Interviewer: A bulky tryptophan sits beside a methionine on one helix of our target, a YafQ family toxin from Pseudomonas. Its partner is a 64-residue minibinder.

The target is: MAKKPPKQAQNESPDPKRAALPRRVDYTAEFGKSWERHNRAGRSDMKAMREVMTMIWMGQPLPPSYRDHELRGEWEGTRECHVGGDFLLIYQATEREVVFVDLGTHSELFR

The starting binder is: MKMTEEEARKEMEKILKKMKGKNAKELKEYLNELAELLEKNFDEETARRLQKEFFEGFLEIKDD

This is the structural model for those sequences.
């Protein structure tokens, strides 16, 4: 379920990789629930998740191994990256803000 | 008014100690606290350098 991506005014920042100052961070309720579920289960690499989130917060391009890419369709305006295995992070980044939308396995996120 | 880089590093170290495996709410709060601190006290180039130092320290947090 797409939460709060700004679907219509993609405005944007003309050059997000040039975010000059640290952006602010927020997350959806669904992200928080998924975080707690995976953190408590202990089988997902939450350290790697925090590392990727911090890279995104800094505006640093993710290495190719993360396969970072835009999502299409109903998720348009968000991006997905692979934190490891089938553990995924869905997020949106604008000039002023990063919103972490959800995390989990492919089947959890796209059922 | 302006914080020195050394004072900022001390604040970043305190934040790093508080972030050990915490929940998403605390991660959000601490990253936003750091973003505000860097934005208020430093120019763009310095803020980015300190942000990178924070990330490198974050990677080194390995509680067993």
């Amino acid at each position: 379920m797409a939460k709060k991506p700004p679907k219509q005014a993609q405005n944007e920042s003309p050059d997000p990789k040039r975010a000059a100052l640290p952006r602010r961070v927020d997350y959806t309720a669904e992200f928080g629930k998924s975080w707690e579920r995976h953190n408590r289960a202990g089988r997902s690499d939450m350290k790697a998740m925090r590392e990727v989130m911090t890279m995104i917060w800094m505006g640093q391009p993710l290495p190719p191994s993360y396969r970072d890419h835009e999502l299409r369709g109903e998720w348009e305006g968000t991006r997905e990256c692979h934190v490891g295995g089938d553990f995924l992070l869905i997020y949106q980044a604008t000039e002023r803000e990063v919103v972490f939308v959800d995390l989990g396995t492919h089947s959890e996120l796209f059922r | 008014m302006k914080m020195t880089e050394e004072e900022a590093r001390k604040e970043m170290e305190k934040i790093l100690k508080k972030m050990k495996g915490k929940n998403a709410k605390e991660l959000k709060e601490y990253l936003n606290e750091l973003a505000e601190l860097l934005e208020k006290n430093f120019d763009e180039e310095t803020a980015r350098r300190l942000q990178k130092e924070f990330f490198e320290g974050f990677l080194e947090i390995k509680d067993d």

How do they meet?

Designer: That tryptophan is the target's W57. The binder's helices 2 and 3 lie against it, with helix 2 also following the target strand from R24 to Y27. All structures and binding changes here are computed, and none is confirmed by measurement.

Interviewer: The first trial is A47->V in the binder's helix 3, where alanine makes no lasting contact. What happens?

Designer: It ranks higher and becomes the parent sequence, on which the next change is made. V47 rests on the target's P22, probably filling a gap beside the nonpolar ring.

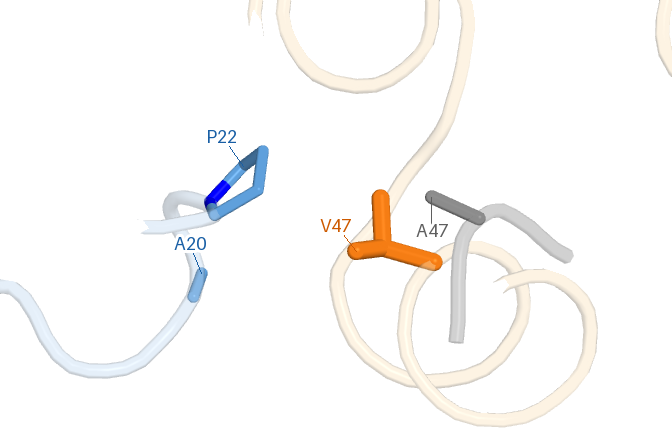
A47->V near target A20 and P22, with the old side chain gray, the new one orange and target residues blue. Only one of the repeated predictions is pictured each time, with dashes for its possible hydrogen bonds; the description keeps to bonds found in a majority of the models.

Interviewer: Binder E39, in helix 2, touches target L21 and P22 and forms a salt bridge with R24. What about E39->K?

Designer: Predicted affinity decreases sharply. Lysine keeps only the P22 contact, and likely suffers from placing a positive charge beside arginine.

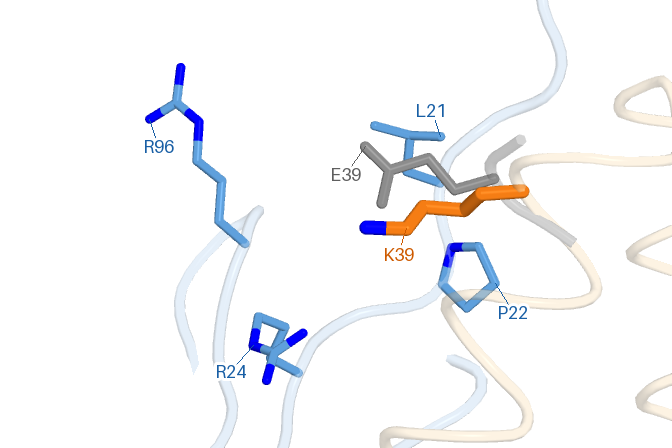
E39->K with target L21, P22, R24 and R96.

Interviewer: And R48->Y in helix 3? That arginine has no stable partner in the parent sequence.

Designer: It underperforms badly in silico. The variant has no reliable pose, and the contacts don't explain why.

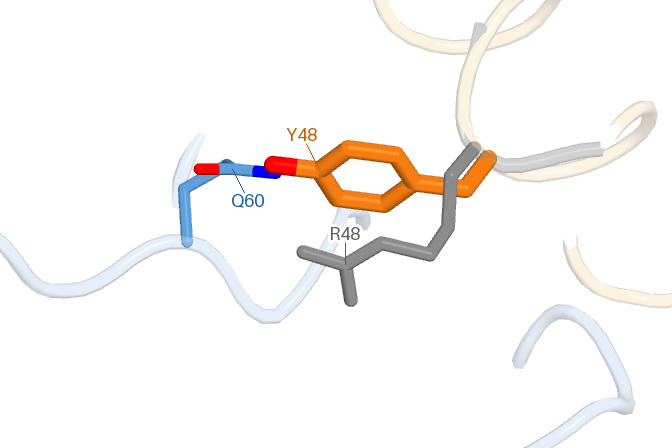
R48->Y laid onto the earlier design's pose, near target Q60.

Interviewer: D63, in the binder's tail, pairs with the target's R50. How does D63->V fare?

Designer: It ranks far lower, and its placement on the target is uncertain. Losing the charge pair may contribute.

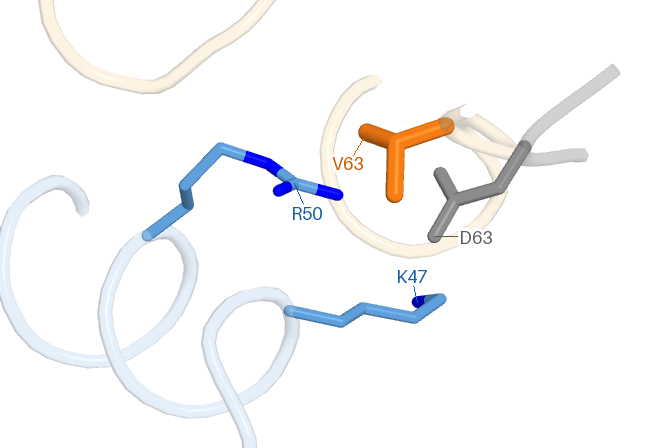
D63->V laid onto the earlier design's pose, with target K47 and R50.

Interviewer: K28->V changes a helix 2 lysine that lies along target V25, D26 and Y27 and forms a salt bridge with D26. The result?

Designer: The modelled interface improves, so the change is kept. Valine retains V25 and Y27, while binder E44, V47 and R48 gain contact with target L21. Compact nonpolar packing seems to matter more here than the salt bridge.

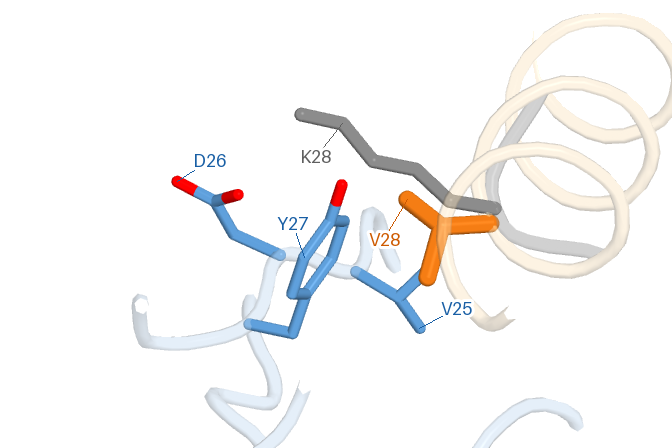
K28->V with target V25, D26 and Y27.

Interviewer: What about I61->G in the tail, where isoleucine only grazes the target's K47?

Designer: It is predicted to bind more weakly. Glycine makes no lasting contact, and binder L59 loses its backbone hydrogen bond to K47, perhaps because the tail loosens.

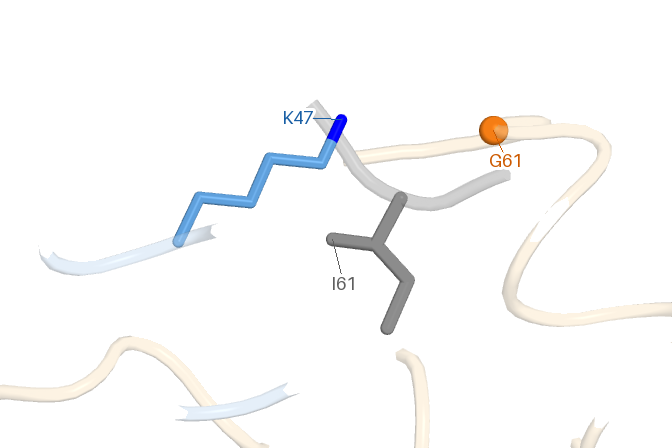
I61->G near target K47, with the old binder laid onto the new pose.

Interviewer: Now N23->D/L27->F/A35->S. Loop residue N23 brushes target W35 and E36. In helix 2, L27 touches R50 and M53, and A35 touches P22 and R24.

Designer: The combination outperforms the parent sequence in silico and replaces it. D23 still only brushes W35, but F27 adds W35 to its partners. S35 hydrogen-bonds to W57 and the backbone of R23. The larger ring and the new hydroxyl are both plausible contributors, though no change is tested alone.

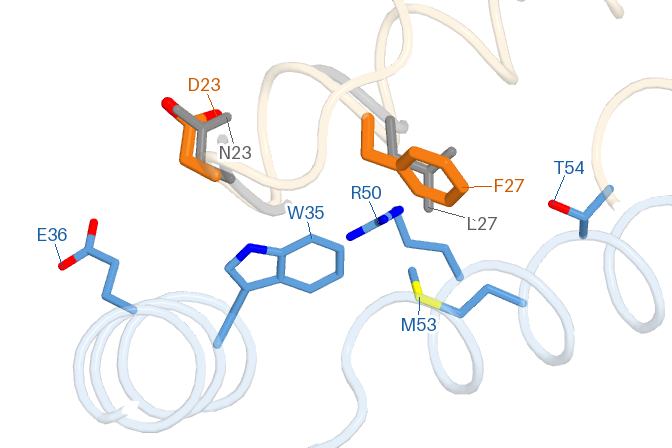
L27->F and N23->D with target W35, E36, R50, M53 and T54.

Interviewer: Binder E39 now pairs with both R24 and R96 of the target and touches P22. What does E39->T do?

Designer: The modelled interface deteriorates markedly. Threonine keeps P22 but neither salt bridge. Since a neutral residue also ranks far lower, the missing negative charge probably explains much of the lysine result too.

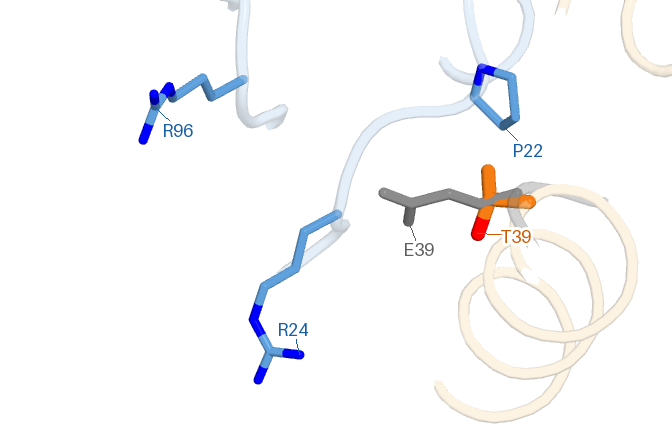
E39->T with target P22, R24 and R96.

Interviewer: And E36->I/E39->I/F55->T? E36 in helix 2 has no steady partner, E39 has those same contacts, and F55 in helix 3 covers target E51, T54, M55 and M58.

Designer: Predicted affinity falls steeply. I36 stays out of contact, I39 keeps only P22, and T55 loses E51. The missing salt bridges would fit the earlier trials, but the effects can't be separated.

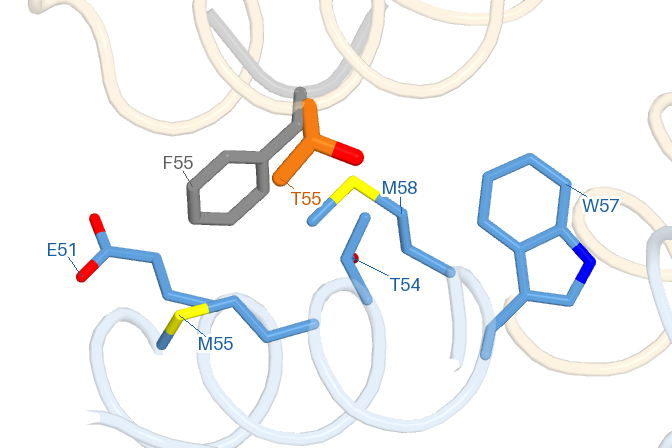
F55->T with target E51, T54, M55, W57 and M58.

Interviewer: N32, in helix 2, lies against the target's V25 and hydrogen-bonds to its backbone. How about N32->W?

Designer: That ranks lower. Tryptophan loses the bond and hardly reaches V25. A small amide likely fits the strand's exposed backbone better than a large ring.

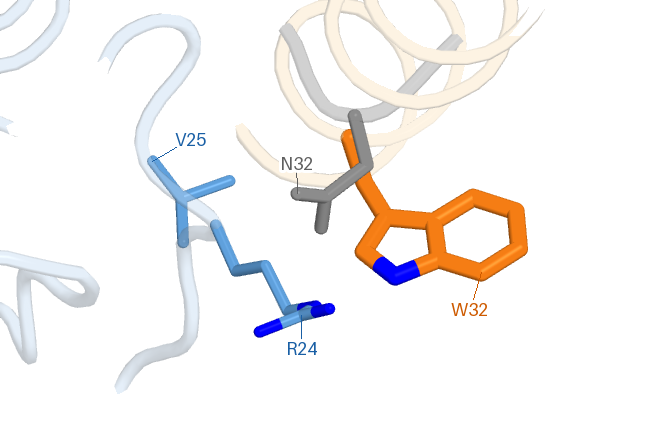
N32->W with target R24 and V25.

Interviewer: Q51->V alters a helix 3 residue lying against target W57 and M58. What is the prediction?

Designer: It is predicted to bind much more weakly. Valine keeps M58 but loses W57, apparently being too short to span both.

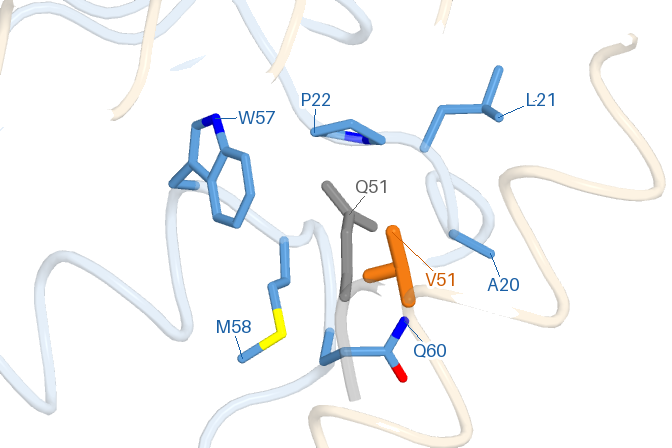
Q51->V with target A20, L21, P22, W57, M58 and Q60.

Interviewer: L31, in helix 2, sits between the target's V25 and W57. What comes of L31->W?

Designer: It ranks far below the parent sequence. No dependable pose emerges, so I can only suspect that the ring is too large for the space.

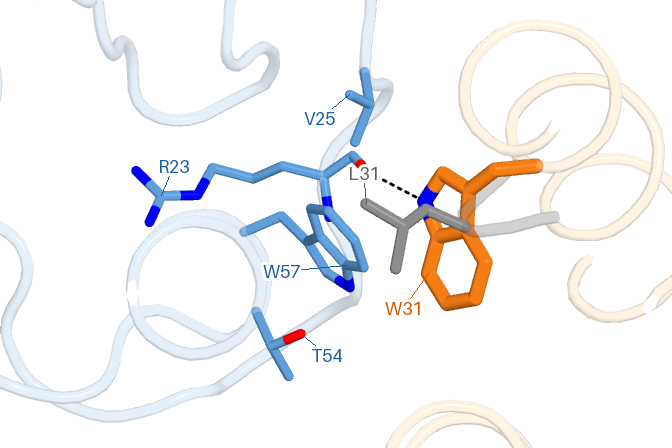
L31->W laid out with target R23, V25, T54 and W57.

Interviewer: And G21->N? That loop glycine makes a backbone hydrogen bond to the target's W35.

Designer: Predicted affinity is essentially unchanged, and the parent sequence stays. Asparagine loses the bond while binder L31 gains a backbone bond to W57, which may compensate.

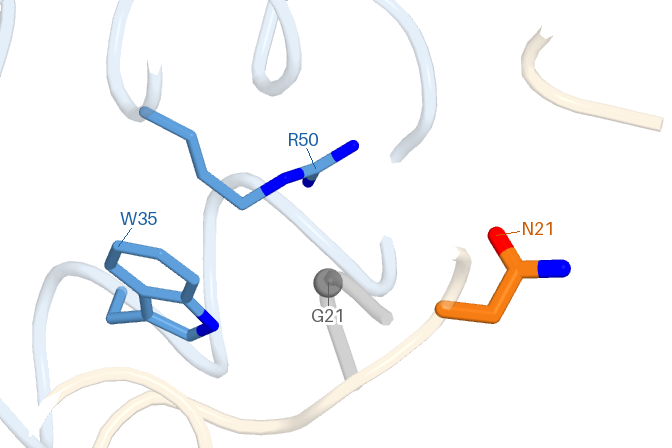
G21->N with target W35 and R50.

Interviewer: Back at binder Q51, with its W57 and M58 contacts, what does Q51->F give?

Designer: It underperforms in silico, though less severely than valine. The ring keeps both partners and adds target L21 and P22, so extra contacts don't guarantee a gain. With either replacement, binder F55 loses target T54. Glutamine may offer the right mix of reach and polarity.

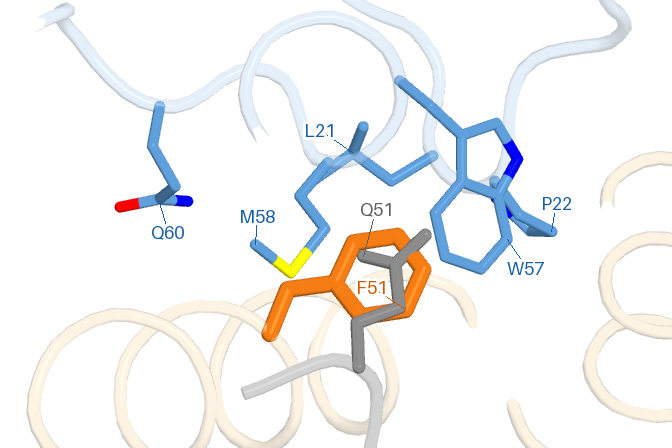
Q51->F with target L21, P22, W57, M58 and Q60.

Interviewer: F58, at the start of the tail, lies against target K47, R50 and E51, with a backbone hydrogen bond to K47. What about F58->R?

Designer: Predicted affinity increases, and this becomes the parent sequence. Arginine itself only skims E51, but binder F55 gains W57, L59 gains T54, and E60 forms a salt bridge with K47. The benefit seems to come from its neighbors settling differently.

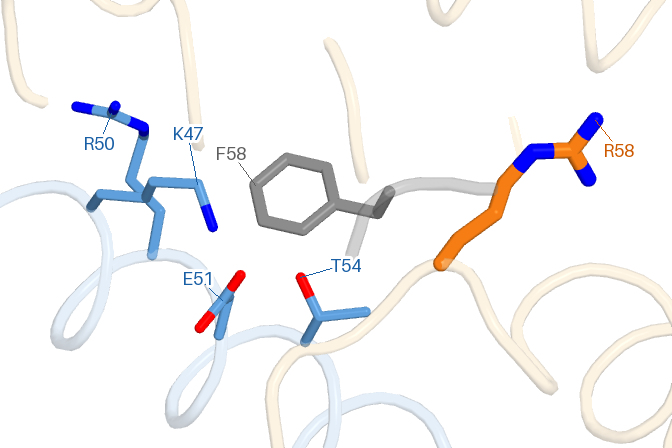
F58->R with target K47, R50, E51 and T54.

Interviewer: Consider L31->G/E36->D/E60->D. L31 touches target V25 and W57, and E36 grazes R24. E60 pairs with K47 and has a backbone hydrogen bond to E51, despite their like charges.

Designer: The modelled interface deteriorates greatly. G31 scarcely touches W57, and D60 has no lasting contact. D36 gains a salt bridge with R24 while binder E39 loses its own. Removing leucine probably leaves a cavity and weakens the helix, but any of these changes could contribute.

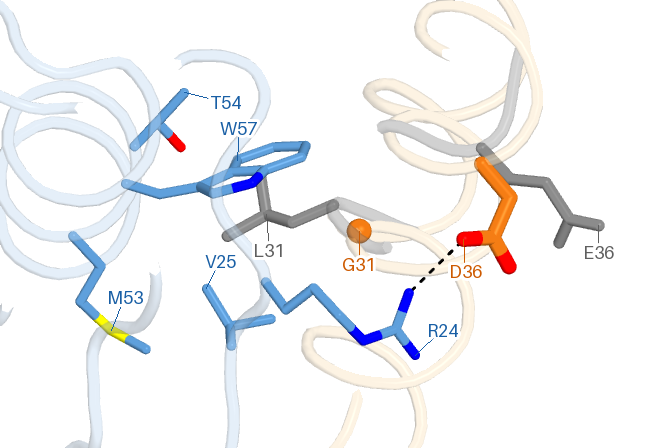
L31->G and E36->D with target R24, V25, M53, T54 and W57.

Interviewer: What does R58->H do, given that arginine's light contact with target E51?

Designer: It ranks lower. Histidine has no steady partner, and binder E60 loses its backbone bond to E51. Arginine may support this tail arrangement better than either ring does.

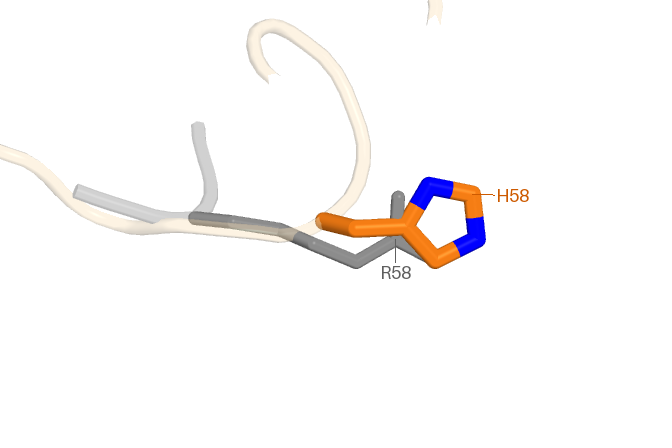
R58->H, with no target residue close enough to be drawn.

Interviewer: Which design ranks highest overall?

Designer: The one carrying N23->D/L27->F/K28->V/A35->S/A47->V/F58->R. It ranks far above the start, and its interface is predicted with confidence.

Its sequence is: MKMTEEEARKEMEKILKKMKGKDAKEFVEYLNELSELLEKNFDEETVRRLQKEFFEGRLEIKDD

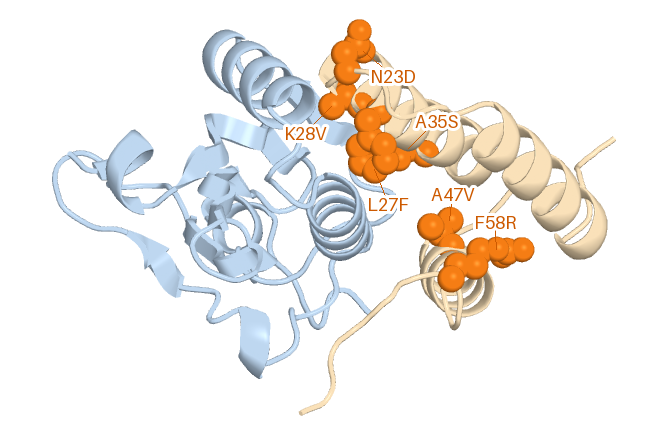
The final complex, target pale blue and binder pale orange, with side chains that differ from the start as orange spheres.

Interviewer: So what does this target want from a binder?

Designer: The predictions favor moderately sized nonpolar side chains at the core: binder L31 between target V25 and W57, V28 on V25 and Y27, and V47 on L21 and P22. Binder F27 and F55 supply broader surfaces against target W35 and W57 respectively, though neither is tested alone.

They also favor well-placed polar groups: an acid at binder position 39 facing target R24, N32 bonding to the V25 backbone, and Q51 reaching W57 and M58. S35, also never isolated, links W57 to the R23 backbone. In the tail, they prefer arginine at 58, with E60 free to pair with target K47.

They argue against removing the charge at 39, putting tryptophan at 31 or 32, or replacing Q51 with valine or phenylalanine. Binder R48, I61 and D63 also deserve caution, since a residue with few visible contacts can still be costly to change in the model.